# Reading an antibody interface with a DUF4258 protein

The target is a DUF4258 domain-containing protein from Candidatus Daviesbacteria. Its site spans helices, strands and loops, where leucines and tyrosines lie among acidic and basic side chains.

The target sequence, which may be one domain of the protein: MKIVFTDHLLTRLKQRKISRNIVKEIFNQSLENYWDNLRNRHIVIGEVLYQGKYRKVMVAYDIIEKRIEAVTIHPITETEIKHRLQSGRWNYEKSKRKES

The binder is an antibody Fv that starts as: VH: EVQLVESGPALVKPTQTLTLTCSFSGFSVSTSPIILSWIRQPPGKALEWLALILYNEYSEYITYSSSLKTRLTISKDTSKSQVVLTMTNMDPVDTATYYCARRRESDTEVNPALDLWGRGTLVTVSS VL: QPVLTQPPSASGTPGQRVTISCSGSSSNIGRVLISWYQQVPGTAPKLLIYGNDERPSGVPDRFSGSKSATSASLAISGLQSEDEADYYCAARATPSAPTWVFGGGTKLTVL

Predicted complex (target, then binder):
């Protein structure tokens, strides 16, 4: 599936001086994948160098027709992931990048 | 408390398949992802990274050394707390001590360093 | 694939300060985090420095790390006989992938 960036995300990447390649690498890794019940979006997590530190970084995205539309990006901690799962906000799901 | 132990054959004949097991204790996939690497060191030579597996209860990420990827397979056995490395078509140049190593993580930062190593297991490939 | 280059050997006398370098060939070493490992002959490697300049618990403060855009350094001050070992730098093979590369190692002799 092709990855498309929203204009909002492109603006944030430029403002924060974050490479588009980091987003693509997170999808290539697809280490953890969740559904966000609050925002009705897919979540993918990778481990990348982000603003000078190596972190878990999430990308929220939609699937529109045959395209992945990346919407937002930010770092996330293990404690935050655990809380999202325990509260039921996030559910586990299979990677959408690797589905055929 | 936290421990890694490598096991496997000490001697392998050329062309045979090597199977190595890394057994770990003191941590589990239920609390955080498991992140383990295999590294080898031929006698008197430098360390060479071979493969990494990172997994949780639902998904896994595996990557291999580009020069060796056609010969390597890494897998997990979650019920036994084990990670298994298989290397095909062994040759005398593959004689080395093989190590299993773990990356420890903080809550906020992924540490790209290997802070827990097994003692290693020497594998000799006869001629 | 990127190569981390270290001098093959280094030496010093007890009490001196020794520096071991690690430079990248075709990689931008300034974009990756460097770790350093000590290996006493016959033993497994031990982590000395991570994140370019941080020490794990139990590593003496006479070991320090630094990094520039093109190279990394391990410094050992107050050199002791037990510091005689092989030293390796390591980094990701690319800035964004969880793969690894080790330097060729430096054999430190304490005279």
């Amino acid at each position: 599936m092709k990855i498309v960036f929203t204009d909002h995300l492109l603006t944030r990447l430029k403002q924060r001086k974050i490479s588009r390649n980091i987003v693509k690498e997170i999808f290539n890794q697809s280490l953890e994948n969740y559904w966000d019940n609050l925002r009705n979006r897919h979540i993918v997590i990778g481990e990348v160098l982000y603003q000078g530190k190596y972190r878990k970084v999430m990308v929220a995205y939609d699937i529109i027709e045959k395209r992945i539309e990346a919407v937002t990006i930010h770092p996330i901690t293990e404690t935050e992931i655990k809380h999202r799962l325990q509260s039921g906000r996030w559910n586990y799901e299979k990677s959408k990048r690797k589905e055929s | 408390e936290v421990q890694l132990v490598e096991s496997g054959p000490a001697l392998v004949k050329p062309t045979q398949t090597l199977t190595l097991t890394c057994s770990f204790s003191g941590f589990s996939v239920s609390t955080s992802p498991i992140i383990l690497s295999w590294i080898r060191q031929p006698p008197g030579k430098a360390l060479e990274w071979l493969a990494l597996i990172l997994y949780n209860e639902y998904s896994e990420y595996i990557t291999y050394s580009s020069s060796l990827k056609t010969r390597l397979t890494i897998s997990k056995d979650t019920s036994k707390s084990q990670v298994v490395l298989t290397m095909t078509n062994m040759d005398p140049v593959d004689t080395a001590t093989y190590y299993c190593a773990r990356r420890r993580e903080s809550d906020t930062e992924v540490n790209p360093a290997l802070d827990l190593w097994g003692r290693g297991t020497l594998v000799t490939v006869s001629s | 694939q990127p190569v981390l280059t270290q001098p093959p050997s280094a030496s010093g006398t007890p009490g001196q300060r020794v520096t071991i370098s690690c430079s990248g060939s075709s990689s931008n070493i300034g974009r990756v985090l460097i770790s350093w490992y000590q290996q006493v002959p016959g033993t497994a490697p031990k982590l000395l420095i991570y994140g370019n300049d941080e020490r794990p618990s139990g590593v003496p403060d006479r070991f320090s790390g630094s990094k520039s855009a093109t190279s990394a350094s391990l410094a050992i001050s107050g050199l002791q006989s037990e510091d005689e070992a092989d030293y390796y730098c390591a980094a990701r093979a690319t800035p964004s992938a969880p793969t690894w590369v080790f330097g060729g190692g430096t054999k430190l002799t304490v005279l």

Binder residues carry HC for the heavy chain or LC for the light chain, and all other residues are the target's. Numbering is sequential along each chain and follows no antibody scheme. All structures and outcomes here come from computation, not experiment. Each design is built on and compared with the best one so far, called the reference, which at first is the starting Fv.

## LC R92L

LC Arg92, in CDR-L3, hydrogen-bonds to the backbone of Glu47 and rests against Tyr54. Would you call a leucine here better, worse or a tie?

Worse, by prediction. The design has no reliable bound structure, so its contacts are unknown. Leucine's side chain cannot donate a hydrogen bond, and losing that link is a plausible cause.

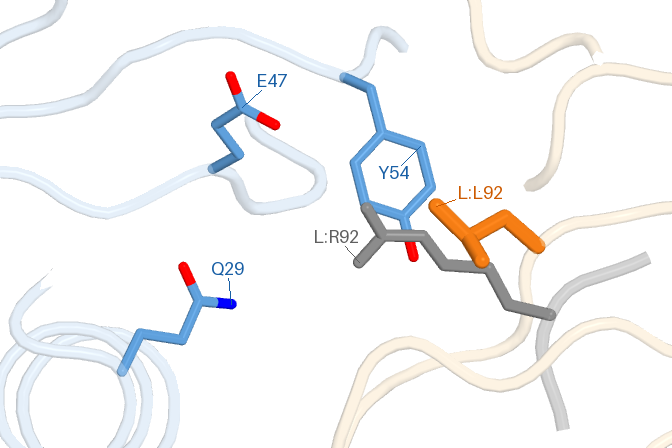
LC R92L with the old side chain in gray, the new one in orange, and the target's Gln29, Glu47 and Tyr54 in blue. Dashes in these pictures mark polar contacts in a single prediction; the text counts only contacts that most of the models share.

## HC Y61L

HC Tyr61, in CDR-H2, lies against Leu31. What is your best estimate: does leucine strengthen, weaken or preserve binding?

It weakens binding, by the computed estimate, and the Fv's placement becomes uncertain. A broad aromatic ring may cover Leu31 in a way that a shorter, branched side chain cannot.

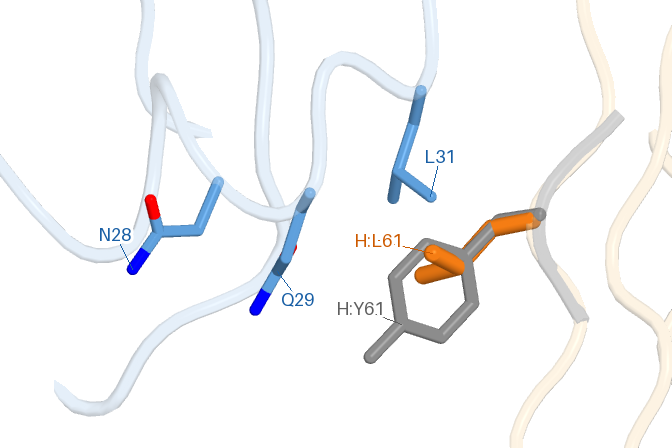
HC Y61L laid onto the reference pose, beside the target's Asn28, Gln29 and Leu31.

## HC V110L

HC Val110, in CDR-H3, nestles against Glu47, Tyr54 and Arg55, and shares a backbone-to-backbone hydrogen bond with Tyr54. Is leucine an upgrade?

No, a predicted downgrade, with no dependable pose to inspect. Leucine is still hydrophobic, but it is longer and branches farther from the backbone, which suggests that shape matters here.

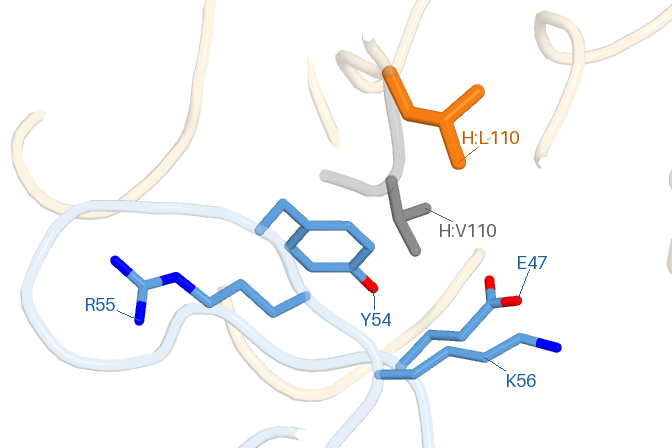
HC V110L overlaid on the reference pose, with the target's Glu47, Tyr54, Arg55 and Lys56.

## HC V110D

Aspartate puts a short, charged side chain where HC Val110 meets Glu47, Tyr54 and Arg55. Which tag fits: better, worse or tie?

Worse, as modelled, and the binding arrangement is unresolved. Although Arg55 offers a positive charge, the carboxylate would probably have to shed water close to the negative Glu47.

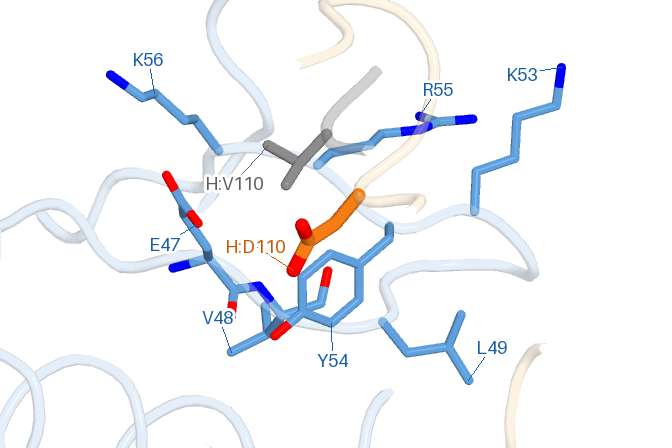
HC V110D laid onto the reference pose, among target residues including Glu47, Tyr54 and Arg55.

## HC V110Y

This substitution brings a tyrosine ring to HC Val110's place beside Glu47, Tyr54 and Arg55. Do you expect binding to strengthen, weaken or hold?

It is predicted to weaken. No trustworthy pose emerges, but the ring may be too bulky to let the backbone pair with Tyr54.

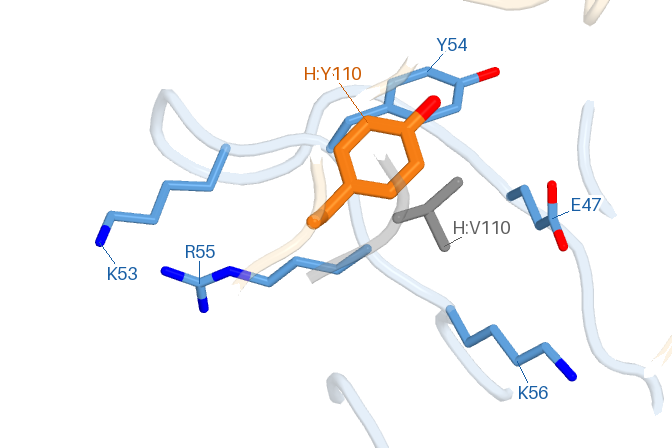
HC V110Y superimposed on the reference pose, near the target's Glu47 and Lys53 through Lys56.

## HC V110Q

Glutamine offers a neutral, polar group where HC Val110 touches Glu47, Tyr54 and Arg55. Is this design an upgrade?

No, it is computed to be a downgrade, and its contacts cannot be assigned. Avoiding charge appears insufficient, perhaps because a long, flexible side chain poorly reproduces valine's compact surface.

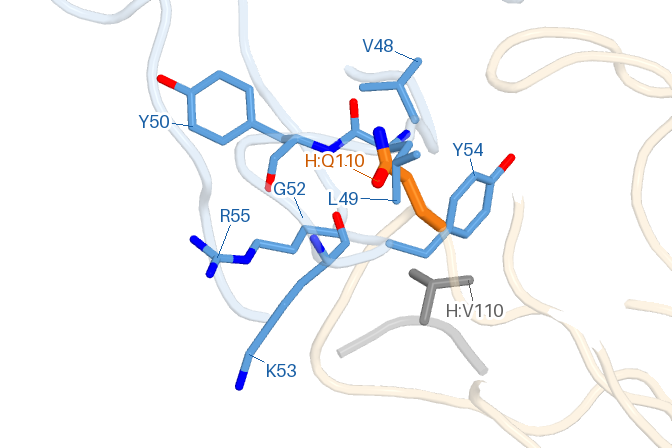
HC V110Q laid onto the reference pose, with target residues including Leu49, Tyr54 and Arg55.

## HC V110E

Glutamate reaches farther than aspartate from the spot where HC Val110 contacts Glu47, Tyr54 and Arg55. Better, worse or a tie?

Worse, the prediction says, without settling on a bound structure. Any attraction to Arg55 may be outweighed by the extra length and by repulsion from Glu47.

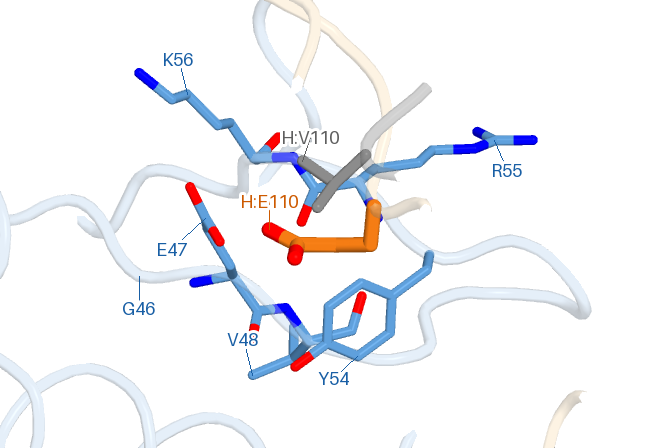
HC V110E overlaid on the reference pose, with target residues including Glu47, Arg55 and Lys56.

## HC V110G

Glycine removes the side chain that HC Val110 presses against Glu47, Tyr54 and Arg55. Would you estimate stronger, weaker or unchanged binding?

Weaker, by this prediction, and the pose is in doubt. Glycine cannot crowd anything, so lost contact and a looser loop are likelier causes. Together, these substitutions suggest that valine's compact, nonpolar, beta-branched shape both fills the space and steadies the backbone.

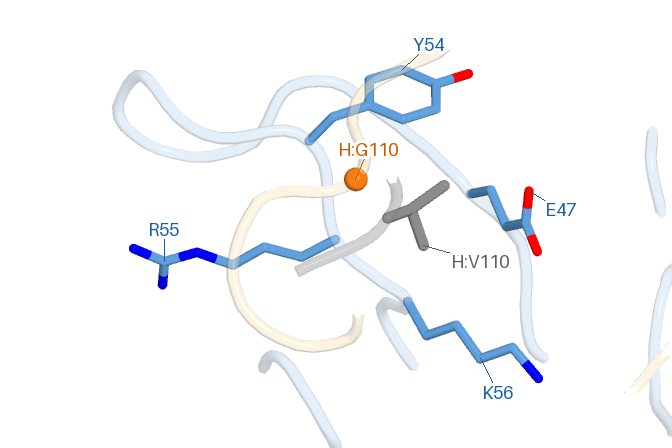
HC V110G laid onto the reference pose, beside the target's Glu47, Tyr54, Arg55 and Lys56.

## HC E109R

HC Glu109, also in CDR-H3, only grazes Lys53 and Tyr54. Is reversing its charge with arginine an upgrade?

No, a modelled downgrade that leaves the complex poorly defined. Charges act beyond direct contact, so the substitution may turn an attraction to Lys53 into repulsion.

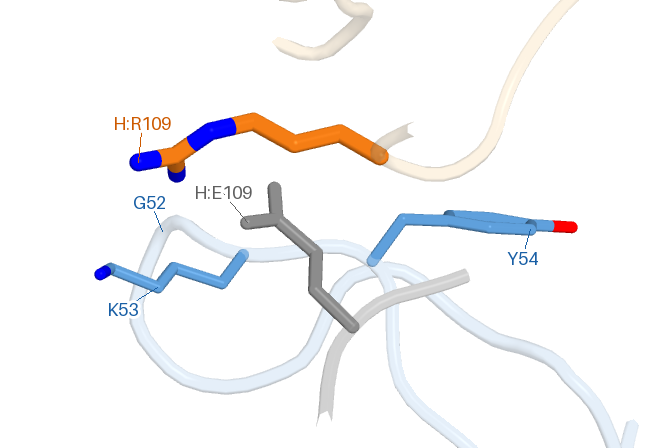
HC E109R superimposed on the reference pose, near the target's Gly52, Lys53 and Tyr54.

## HC Y61R

Here arginine replaces the ring that HC Tyr61 lays against Leu31. How would you tag this design: better, worse or tie?

Worse in the prediction, with no contacts firm enough to describe. Since neither leucine nor arginine stands in for tyrosine, the position seems to prefer its ring, its hydroxyl or both.

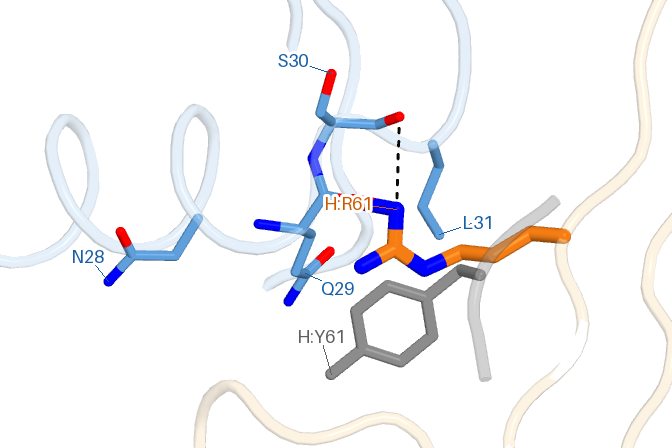
HC Y61R with the target's Asn28, Gln29, Ser30 and Leu31.

## HC R103Q

HC Arg103, in CDR-H3, forms a salt bridge with Glu47. By your estimate, does glutamine strengthen, weaken or preserve binding?

It weakens the predicted binding, and the Fv cannot be placed with confidence. Glutamine can form hydrogen bonds but has no charge, so the missing salt bridge is the likely cost.

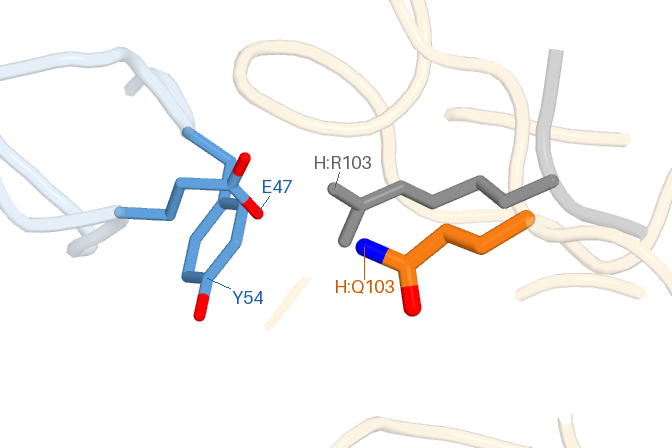
HC R103Q laid onto the reference pose, with the target's Glu47 and Tyr54.

## HC N56Y

HC Asn56, in CDR-H2, makes only glancing contact with Glu32. Is the larger tyrosine an upgrade?

No, a downgrade by prediction. With so little original contact and no reliable new pose, the contacts do not explain this result. The starting Fv is still the reference.

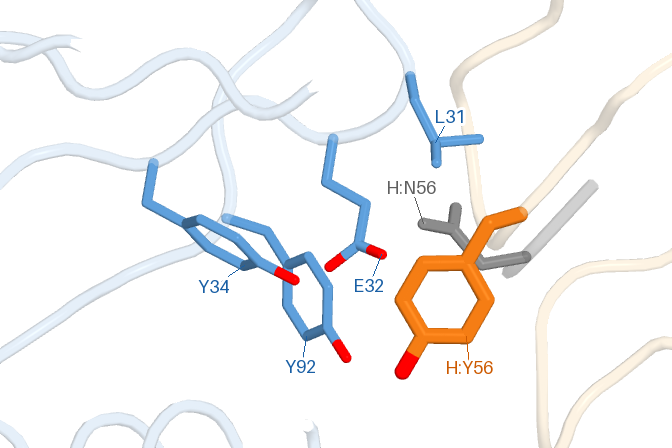
HC N56Y with the target's Leu31, Glu32, Tyr34 and Tyr92.

## HC L54R

HC Leu54, in CDR-H2, makes a hydrophobic contact with Leu31. Is arginine better, worse or a tie?

Better, as predicted, and HC L54R is carried forward in the new reference. HC Arg54 keeps the Leu31 contact and adds salt bridges to Glu32 and Glu47, although it comes close to the positive Lys56. Elsewhere, HC Glu109 now leans on Lys53 and LC Leu33 on Leu49.

Arginine probably suits this spot because its hydrocarbon stem does leucine's job while its charged tip reaches the neighbouring acids.

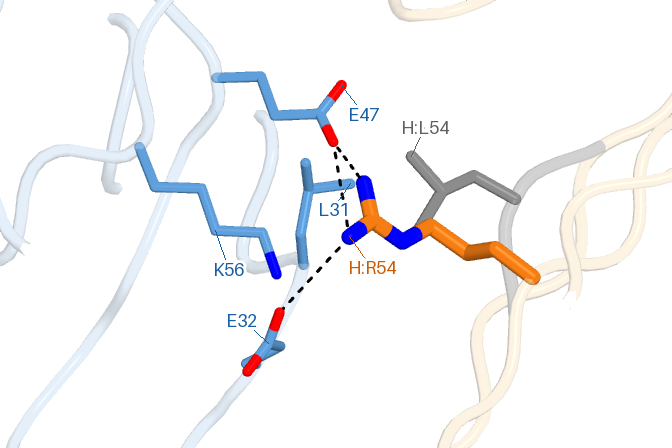
HC L54R with the target's Leu31, Glu32, Glu47 and Lys56.

## LC P98R

LC Pro98, in CDR-L3, also sits against Leu31. With HC L54R in place, would you expect arginine here to strengthen, weaken or preserve binding?

It strengthens binding greatly, by the computed estimate, and HC L54R + LC P98R becomes the reference. LC Arg98 touches Gln29, Leu31 and Glu99, hydrogen-bonds to the Gln29 backbone and forms a salt bridge with Glu99.

The wider interface shifts too. HC Arg54 gains a salt bridge with Glu78, HC Tyr58 meets Gln86, and the backbone of HC Glu60 hydrogen-bonds to Tyr92, while LC Arg92 stops resting on Tyr54. The gain plausibly comes from adding polar links while keeping Leu31 covered, perhaps helped by these other adjustments.

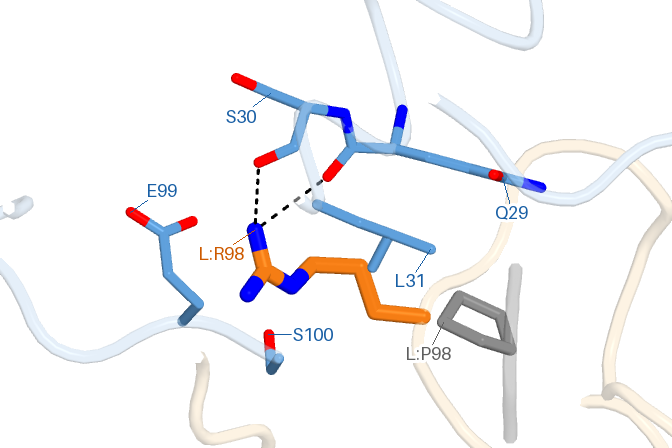
LC P98R with the target's Gln29, Ser30, Leu31, Glu99 and Ser100.

## HC E60Q

HC Glu60, in CDR-H2, hydrogen-bonds to Tyr92 through its own backbone. Is the neutral glutamine an upgrade?

No, more of a predicted sidegrade, so the reference stays. HC Gln60 merely brushes Tyr92, which suggests that neither the hydrogen bond nor the negative charge contributes much on balance.

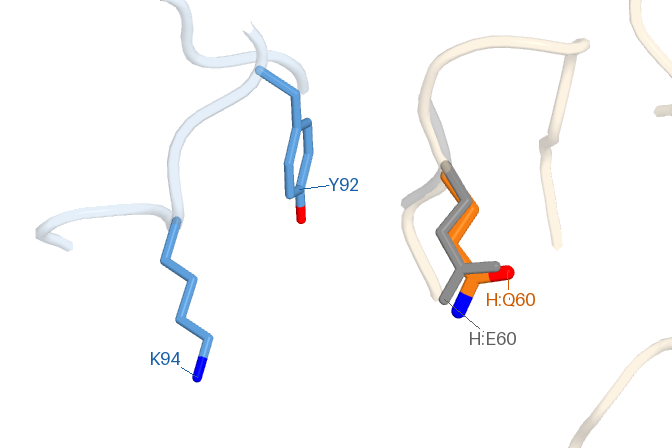
HC E60Q with the target's Tyr92 and Lys94.

## LC L33N

LC Leu33, in CDR-L1, fits against Leu49, Lys53 and Tyr54, and its backbone hydrogen-bonds to Tyr54. Is the similarly sized asparagine better, worse or a tie?

Worse, as computed, and the substitution is dropped. LC Asn33 keeps both interactions with Tyr54 and adds a hydrogen bond to the Gly52 backbone, but it loses the close fit with Leu49 and Lys53. LC Arg98 also ceases to lie against Gln29. The new hydrogen bond apparently does not repay the lost nonpolar contact.

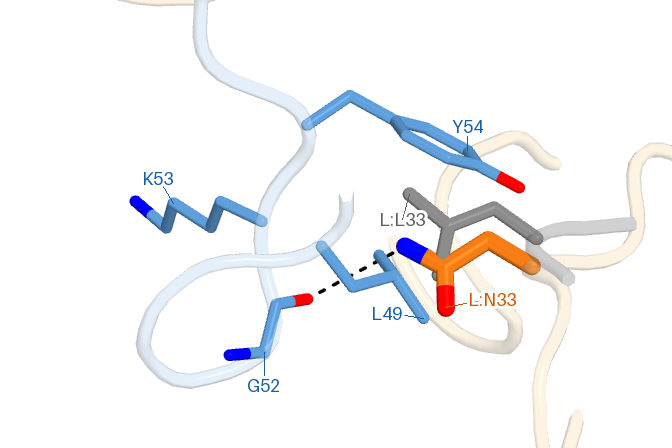
LC L33N with the target's Leu49, Gly52, Lys53 and Tyr54.

## HC L54R + LC P98R

The best design overall is HC L54R + LC P98R. It is predicted to be far better than the starting Fv, and its interface is modelled with moderate confidence.

Its sequence is: VH: EVQLVESGPALVKPTQTLTLTCSFSGFSVSTSPIILSWIRQPPGKALEWLALIRYNEYSEYITYSSSLKTRLTISKDTSKSQVVLTMTNMDPVDTATYYCARRRESDTEVNPALDLWGRGTLVTVSS VL: QPVLTQPPSASGTPGQRVTISCSGSSSNIGRVLISWYQQVPGTAPKLLIYGNDERPSGVPDRFSGSKSATSASLAISGLQSEDEADYYCAARATPSARTWVFGGGTKLTVL

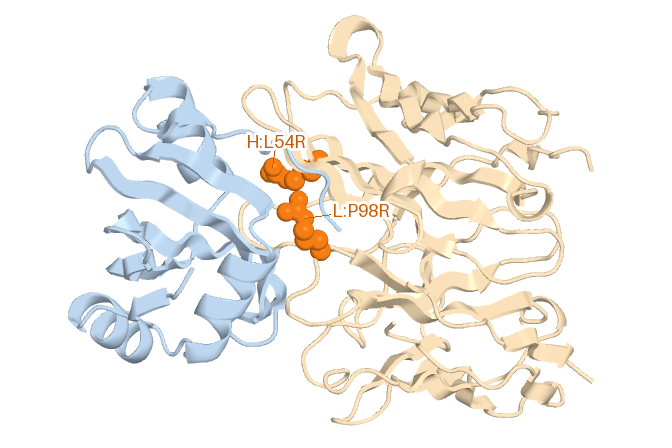
The whole final complex, with the target in pale blue, the binder in pale orange and the side chains of HC L54R + LC P98R as orange spheres.

## What this target wants from a binder

Around Leu31, the predictions favor side chains that keep nonpolar contact while reaching nearby acids. HC Arg54 does this with Glu32 and Glu78 in the final model, and LC Arg98 with Glu99. Arginine does not suit every neighbour of Leu31, however: HC Tyr61 is favored over both arginine and leucine.

At Glu47, they favor keeping HC Arg103 and LC Arg92, both of which form salt bridges with it in the final model. Around Tyr54, they favor well-fitted nonpolar side chains, namely LC Leu33 and the compact HC Val110, which outperforms every replacement tried. HC Asp107 hydrogen-bonds to Glu78 and Thr79 in both the starting and final models, though no substitution tests its importance. HC Glu60 can become glutamine with little predicted effect.

The predictions argue against enlarging, removing or adding polarity to the side chain of HC Val110, and against a positive charge in place of HC Glu109 beside Lys53. They also disfavor tyrosine in place of HC Asn56, neutral replacements for HC Arg103 or LC Arg92, and trading the nonpolar fit of LC Leu33 for a hydrogen bond.